The target is a PaaI family thioesterase from Sphingomonas lacunae.

Target sequence: MPPYARGLDVAIDGEMDGRAVLIMPWSKKVMGRPGFFHGGAITGLLELAGLVLLRDRLALEDPTARFKPINVTTSFMRGAVERDCRAVAQVERLGRNLANISAIAWQDSPDKPIASAQLAYRIRRGG

Starting binder sequence: MSLEEELDELADEIAKFASKSKGKKLDKAFILAAILWIAADSMDEEDQKEVLKDGKEEYKELKQ

This is the structural model for those sequences.
Amino acid sequence: MPPYARGLDVAIDGEMDGRAVLIMPWSKKVMGRPGFFHGGAITGLLELAGLVLLRDRLALEDPTARFKPINVTTSFMRGAVERDCRAVAQVERLGRNLANISAIAWQDSPDKPIASAQLAYRIRRGG
Amino acid sequence: MSLEEELDELADEIAKFASKSKGKKLDKAFILAAILWIAADSMDEEDQKEVLKDGKEEYKELKQ
């Protein structure tokens, strides 16, 4: 079972320039090798940041919009140790049916990310 | 109905519930819907079954 799937402890904790910041606390549920987050948990956090950003951007225009991930490319830069991880996403392109989103995750500072992702989502409306 | 379809349908239902909610309940409901969408698209059947089971249980708690 992927650890991040049991990470229903992910929450919104603040904002960065109007973009929701997500937090994933450390727990054994998200452990990969001893002392470190599972890579799948970090990728999941990055994907969730993208979906929350899209919801926030589209909620007033179309609250029935749904978003389906098409592609995720993750670059891991540092091992994520036994502390909280945060993530924030940014719109690179927002079309009618497709969004390209970038996201970063960090523990110490967003200037020293542990991982980044390029994300593509299909947008379906009126469902 | 396939596990992928069950996950998508539950996620869509929870997202609609979230749109009628406010504050922390809105956030929790949407994050749950998002997890289910990701599971439908990206997880194998064993993990999908577990996420679907947990998601139904969490959703019942959110509606209380």

Every structure and outcome here comes from computation, so the verdicts reflect predicted interfaces and not measured affinities.

What happens when the starting binder, which serves as the first template, takes the substitution Leu26Arg? The result is a large predicted gain, and this design becomes the template. Leu26, in the binder's second helix, lies against target Arg55, so the arginine brings two positive charges close together, which is normally a cost. Elsewhere, binder Asp41 comes to rest on target Pro69. These contacts do not readily explain so large a gain.

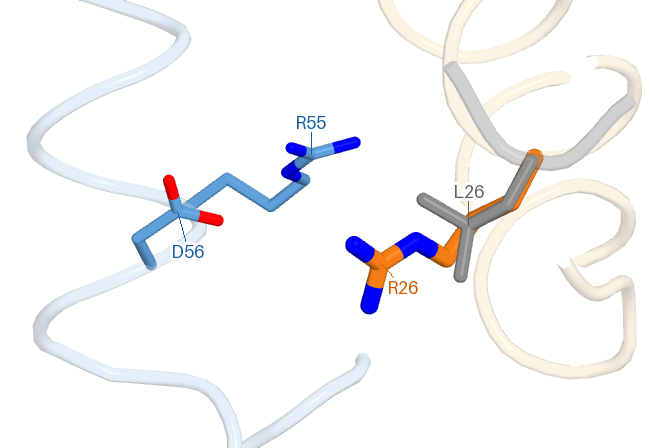
Leu26Arg is shown with target Arg55 and Asp56, with the old side chain in gray, the new one in orange and the target's residues in blue. Throughout, dashed lines are the polar contacts of just the one model drawn; the text counts only contacts that most of the models share.

How does Ala34Leu/Glu58Ile compare with the new template? It is far less likely to bind, by the model, and is dropped. Ala34, in the second helix, sits against target Leu51, while Glu58, in the third, has no lasting contact. With both replaced, the binder has no reliably predicted position on the target. Crowding at position 34 is plausible, but this design cannot separate the two substitutions.

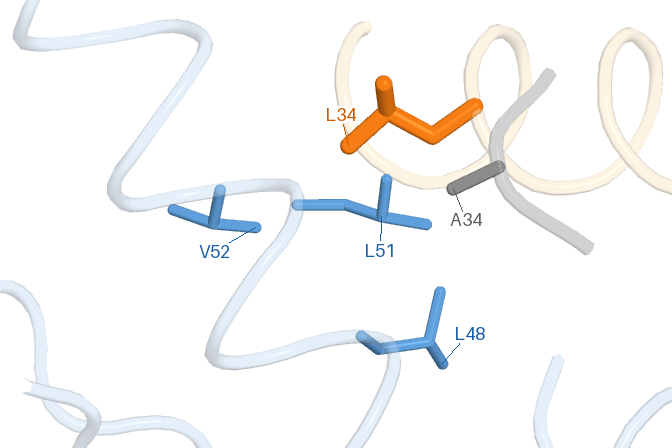
Ala34Leu is shown with target Leu48, Leu51 and Val52.

What does Ala40Arg do? It is predicted to be very harmful, so the alanine stays. Ala40, in the second helix, has no consistent contact with the target, yet arginine there leaves the binding arrangement uncertain. No lost contact explains this, though a long, positive side chain might be awkward near target Phe67 and Lys68.

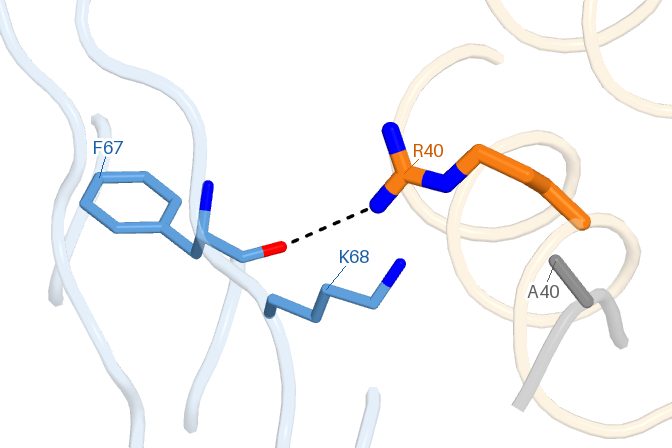
Ala40Arg is shown with target Phe67 and Lys68.

And Ala34Leu by itself? This is a large predicted loss, and the template is unchanged. The alanine's snug contact with target Leu51 gives way to a complex that the model cannot place with confidence, so this substitution is enough to account for the earlier pair's result. Leucine suits a hydrophobic surface chemically, but there is probably too little room for it here.

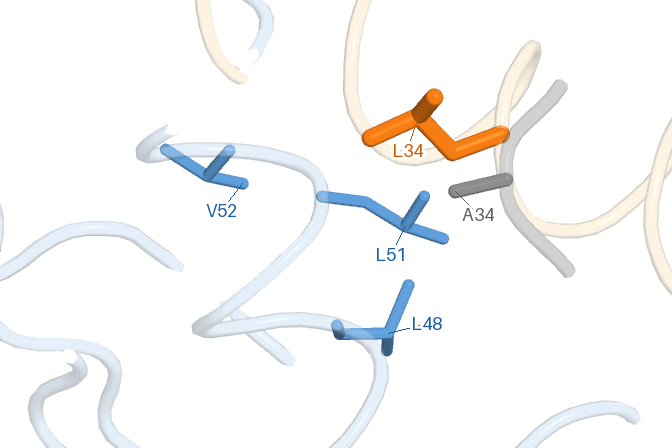
Ala34Leu is shown among target Leu48, Leu51 and Val52.

How does the binder fare with Ala34Gly/Asp47Glu? The predicted effect is positive, and both substitutions enter the template. Gly34 only grazes target Leu48 and Leu51, where alanine pressed against Leu51. In the third helix, Asp47 has no regular partner in the outgoing template, whereas the longer glutamate reaches target Pro2. Glycine may let the second helix settle more comfortably, in keeping with the leucine result, but neither substitution can be credited alone.

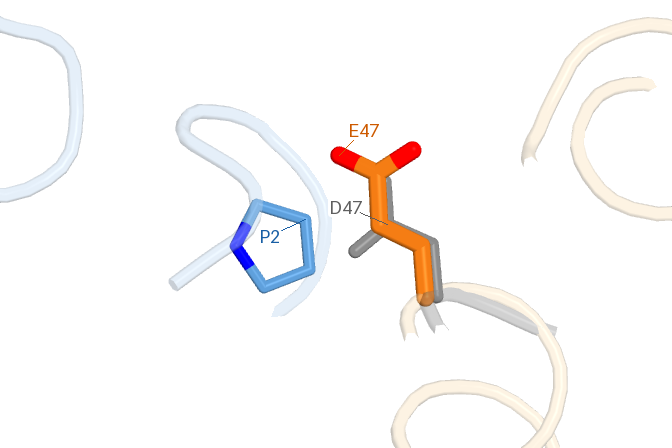
Asp47Glu is shown with target Pro2.

What comes of Ser19Ala/Asp54Glu? The pair is predicted to be harmless but no real help, and is not kept. In the first helix, Ser19 rests on target Pro63, while alanine just brushes Pro63 and Thr64. In the third, a faint contact between Asp54 and target Arg6 becomes equally faint ones between glutamate and target Ala5 and Leu8. Both positions appear peripheral.

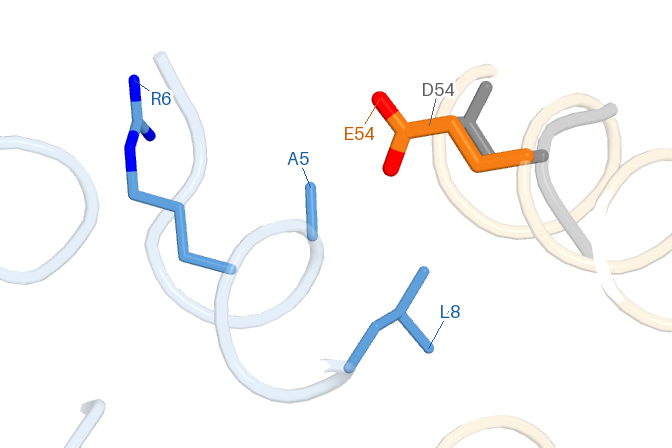
Asp54Glu is shown with target Ala5, Arg6 and Leu8.

What is the effect of Phe30Asn/Glu47Lys? It is computed to be strongly unfavorable, and the design is set aside. The ring of Phe30, in the second helix, nestles against target Leu51, Val52, Arg55 and Phe67, whereas the small, polar asparagine only skims Val52, Arg55 and Asp56. Lysine at binder position 47 gives up the contact with target Pro2. Binder Asp27 also loses its salt bridge to target Arg55, Arg26 moves away from that residue, and Trp37 leaves target Leu51. Removing the ring probably loosens the hydrophobic center, although the charge reversal may contribute.

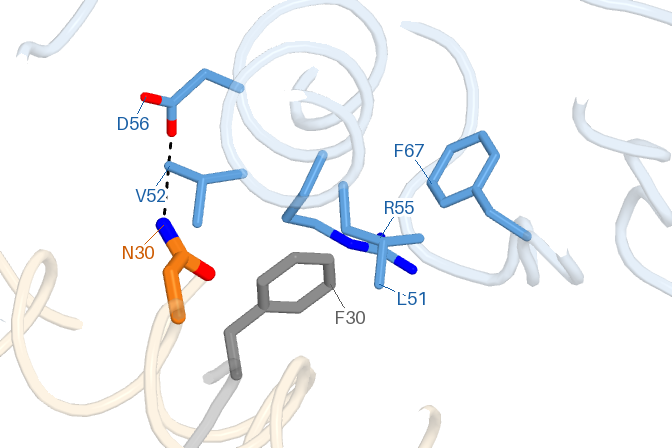
Phe30Asn is shown with target Leu51, Val52, Arg55, Asp56 and Phe67.

What about Phe30Met/Ile38Tyr? The model finds this design much less likely to bind, so it goes no further. In the template, Phe30 fills its site by target Leu51 and Phe67, and Ile38, two turns along the helix, fits against target Tyr4, Glu47, Leu48 and Leu51. With both changed, no dependable complex emerges. Methionine lacks the flat ring and tyrosine is bulkier than isoleucine, so either could spoil the fit.

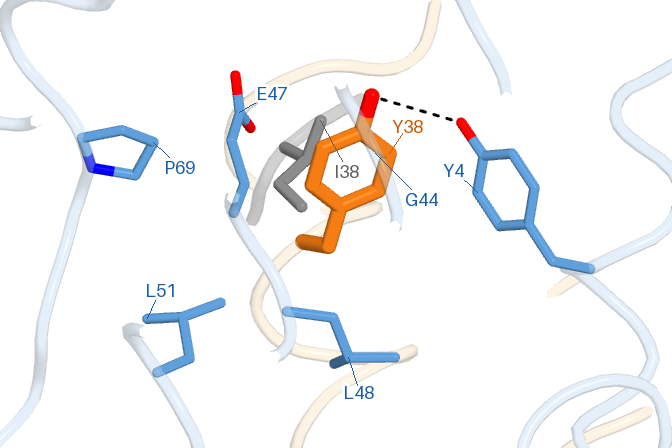
Ile38Tyr is shown with target Tyr4, Gly44, Glu47, Leu48, Leu51 and Pro69.

How does Ser19Ala do alone? The predicted effect is neutral, and the template keeps its serine. Alanine lies against target Pro63 just as serine does, suggesting that the hydroxyl adds little. Binder Glu47 slips off target Pro2 with no evident penalty, so that contact may be dispensable.

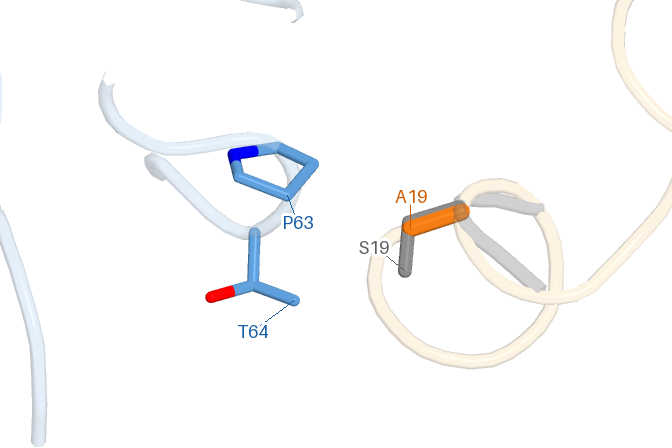
Ser19Ala is shown with target Pro63 and Thr64.

Where does Gly55Ala leave the binder? It brings neither a predicted gain nor a loss, and is not adopted. Neither residue at this third-helix position engages the target consistently. Alanine generally stabilizes a helix better than glycine, but no benefit shows at the interface.

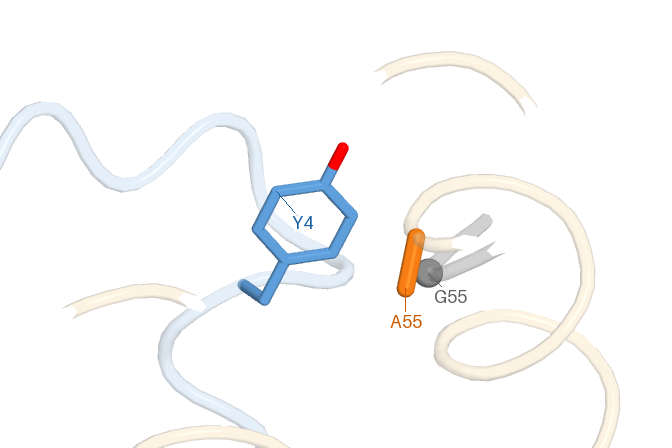
Gly55Ala is shown with target Tyr4.

What follows from Ile31Trp? A large predicted loss follows, and the isoleucine is retained. Ile31, in the second helix, lies on target Val10 and Ala11, while the tryptophan design finds no convincing placement. The double ring is probably too large for the space beside these small hydrophobic residues.

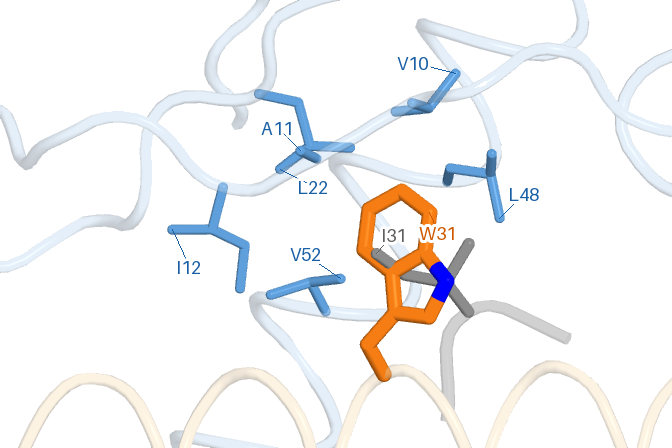
Ile31Trp is shown with target Val10, Ala11, Ile12, Leu22, Leu48 and Val52.

How does Asp8Glu/Glu50Gln turn out? It is computed to be about as favorable as the template, which stays in place. The salt bridge from first-helix Asp8 to target Lys68 dwindles to a glancing contact with glutamate. In the third helix, Glu50 hardly meets target Pro2, while glutamine settles on target Tyr4. Binder Met43 leaves Tyr4, and Ile31 picks up target Leu48. These changes may offset one another, or each may matter little.

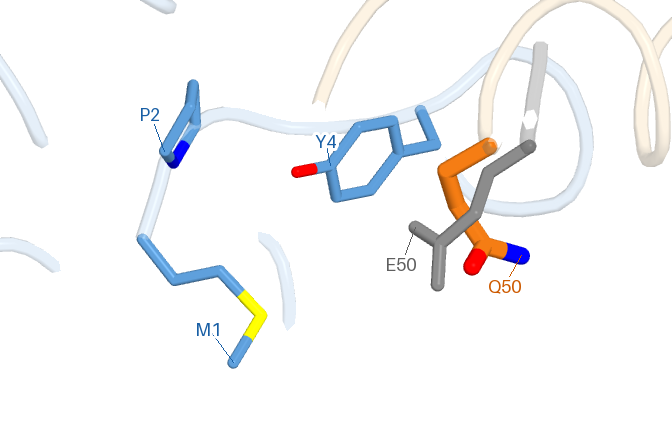
Glu50Gln is shown with target Met1, Pro2 and Tyr4.

What does the model make of Ile38Ser? The predicted effect is strongly negative, so the substitution is discarded. Isoleucine covers target Tyr4, Glu47, Leu48 and Leu51, and with serine the model no longer settles on a credible complex. A short, polar side chain presumably leaves this largely hydrophobic patch unfilled. Together with the design carrying tyrosine here, this suggests a need for a nonpolar side chain of medium size.

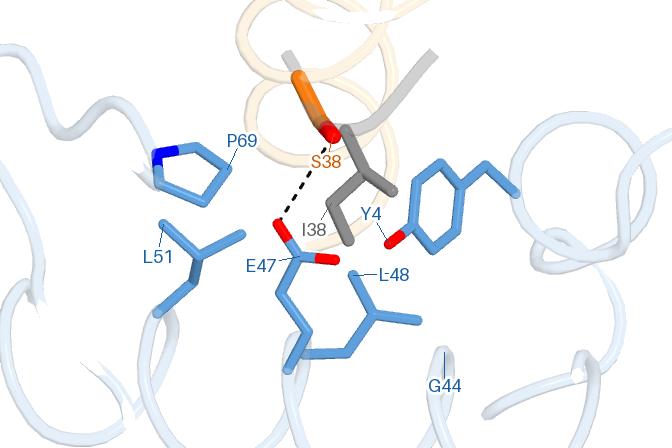
Ile38Ser is shown with target Tyr4, Gly44, Glu47, Leu48, Leu51 and Pro69.

How does Asp41Ala fare? It is predicted to be helpful, and it joins the template. Both aspartate and alanine, late in the second helix, rest on target Pro69, so the partner is unchanged. The likely difference is chemical: a methyl group suits proline's nonpolar ring and avoids the cost of partly shielding a charge from water.

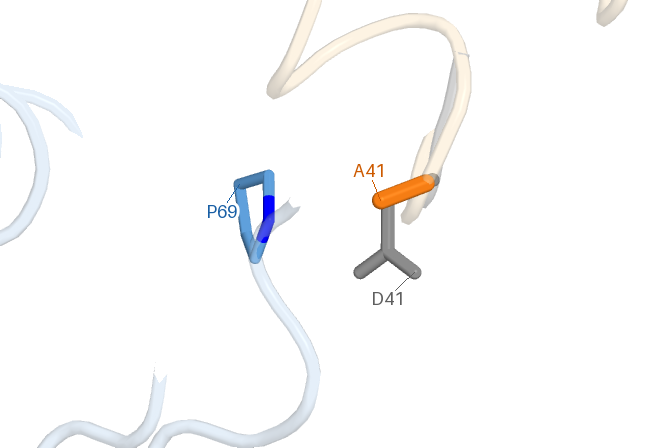
Asp41Ala is shown with target Pro69.

What happens with Ile31Phe? This design is far less likely to bind, by the model, and is not carried forward. The isoleucine's fit against target Val10 and Ala11 is again replaced by an uncertain arrangement. Phenylalanine is smaller than tryptophan and still hydrophobic, so the two results suggest that this site lacks room for an aromatic ring.

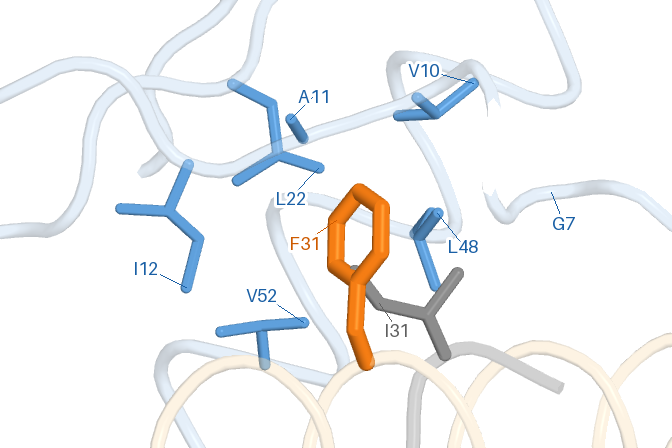
Ile31Phe is shown with target Gly7, Val10, Ala11, Ile12, Leu22, Leu48 and Val52.

What difference does Met43Phe/Asp54Gln make? The prediction is essentially unchanged, and so is the template. In the loop after the second helix, phenylalanine leans on target Tyr4 as methionine does. Asp54 lightly touches target Ala5 and Arg6, and glutamine keeps only a light touch on Ala5. The loop seems to accept either hydrophobic residue, and position 54 again appears undemanding.

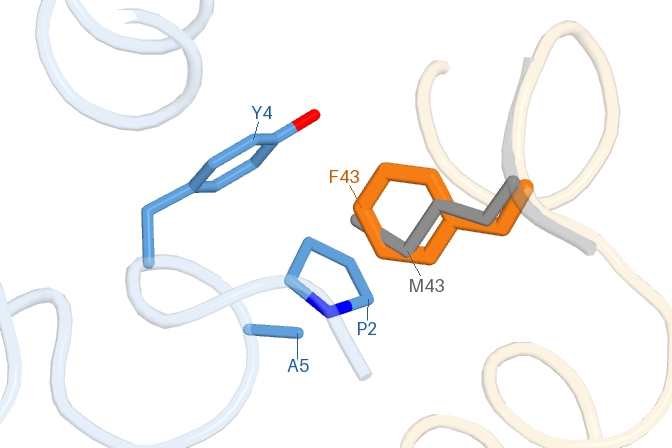
Met43Phe is shown with target Pro2, Tyr4 and Ala5.

How does Arg26Gln/Glu47Asp compare? It is predicted to be very harmful, and the template stands. In this template, Arg26 lies along target Arg55 and forms a salt bridge with target Asp56, which may outweigh the repulsion between the arginines. Glutamine loses that bridge and scarcely reaches Arg55. At binder position 47, glutamate rests on target Pro2, while aspartate only brushes Met1 and Pro2. The whole binder shifts, and its Asp12 and Trp37 both let go of target Arg66, breaking another salt bridge. Losing Arg26 is a plausible cause, given its earlier benefit, but the two effects are not separated.

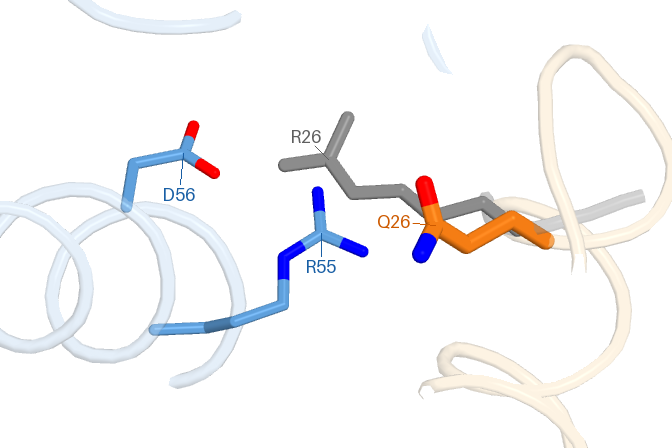
Arg26Gln is shown with target Arg55 and Asp56.

The best design overall carries Leu26Arg/Ala34Gly/Asp41Ala/Asp47Glu. Its interface is modelled with confidence, and it is predicted to be far more likely to bind than the starting binder.

Final binder sequence: MSLEEELDELADEIAKFASKSKGKKRDKAFILAGILWIAAASMDEEEQKEVLKDGKEEYKELKQ

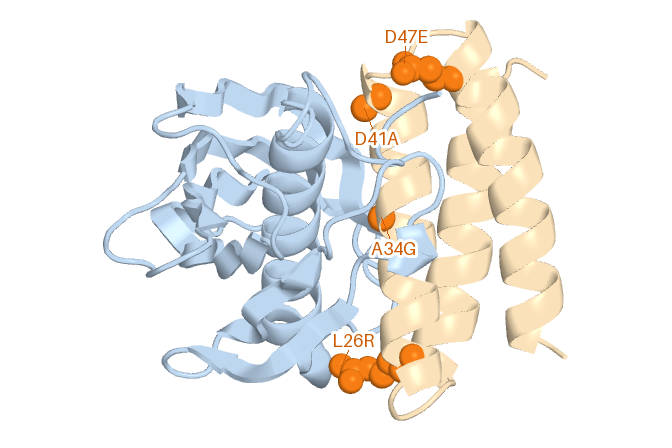
The whole final complex is shown with the target in pale blue, the binder in pale orange and the side chains that differ from the start as orange spheres.

For this target, the predictions favor a binder whose second helix fits closely over the hydrophobic surface around target Leu48, Leu51, Val52 and Phe67. That helix carries an aromatic ring at position 30, isoleucines at 31, 35 and 38, and Trp37 against target Leu51, Arg66, Phe67 and Pro69, although positions 35 and 37 are not varied here. Small residues are favored at 34 and 40, and alanine is preferred to aspartate at 41.

Around this center, the modelled complex pairs binder Arg26 with target Asp56, and binder Asp8, Asp12, Asp27 and Glu58 with target Lys68, Arg66, Arg55 and Arg6, respectively. Glutamate at binder position 47 is preferred, but only on the evidence of paired substitutions, while positions 8, 19, 43, 50, 54 and 55 tolerate the modest changes tried. The predictions argue against aromatic rings at 31, leucine at 34, serine at 38 and arginine at 40 and, less directly, against giving up Phe30 or Arg26.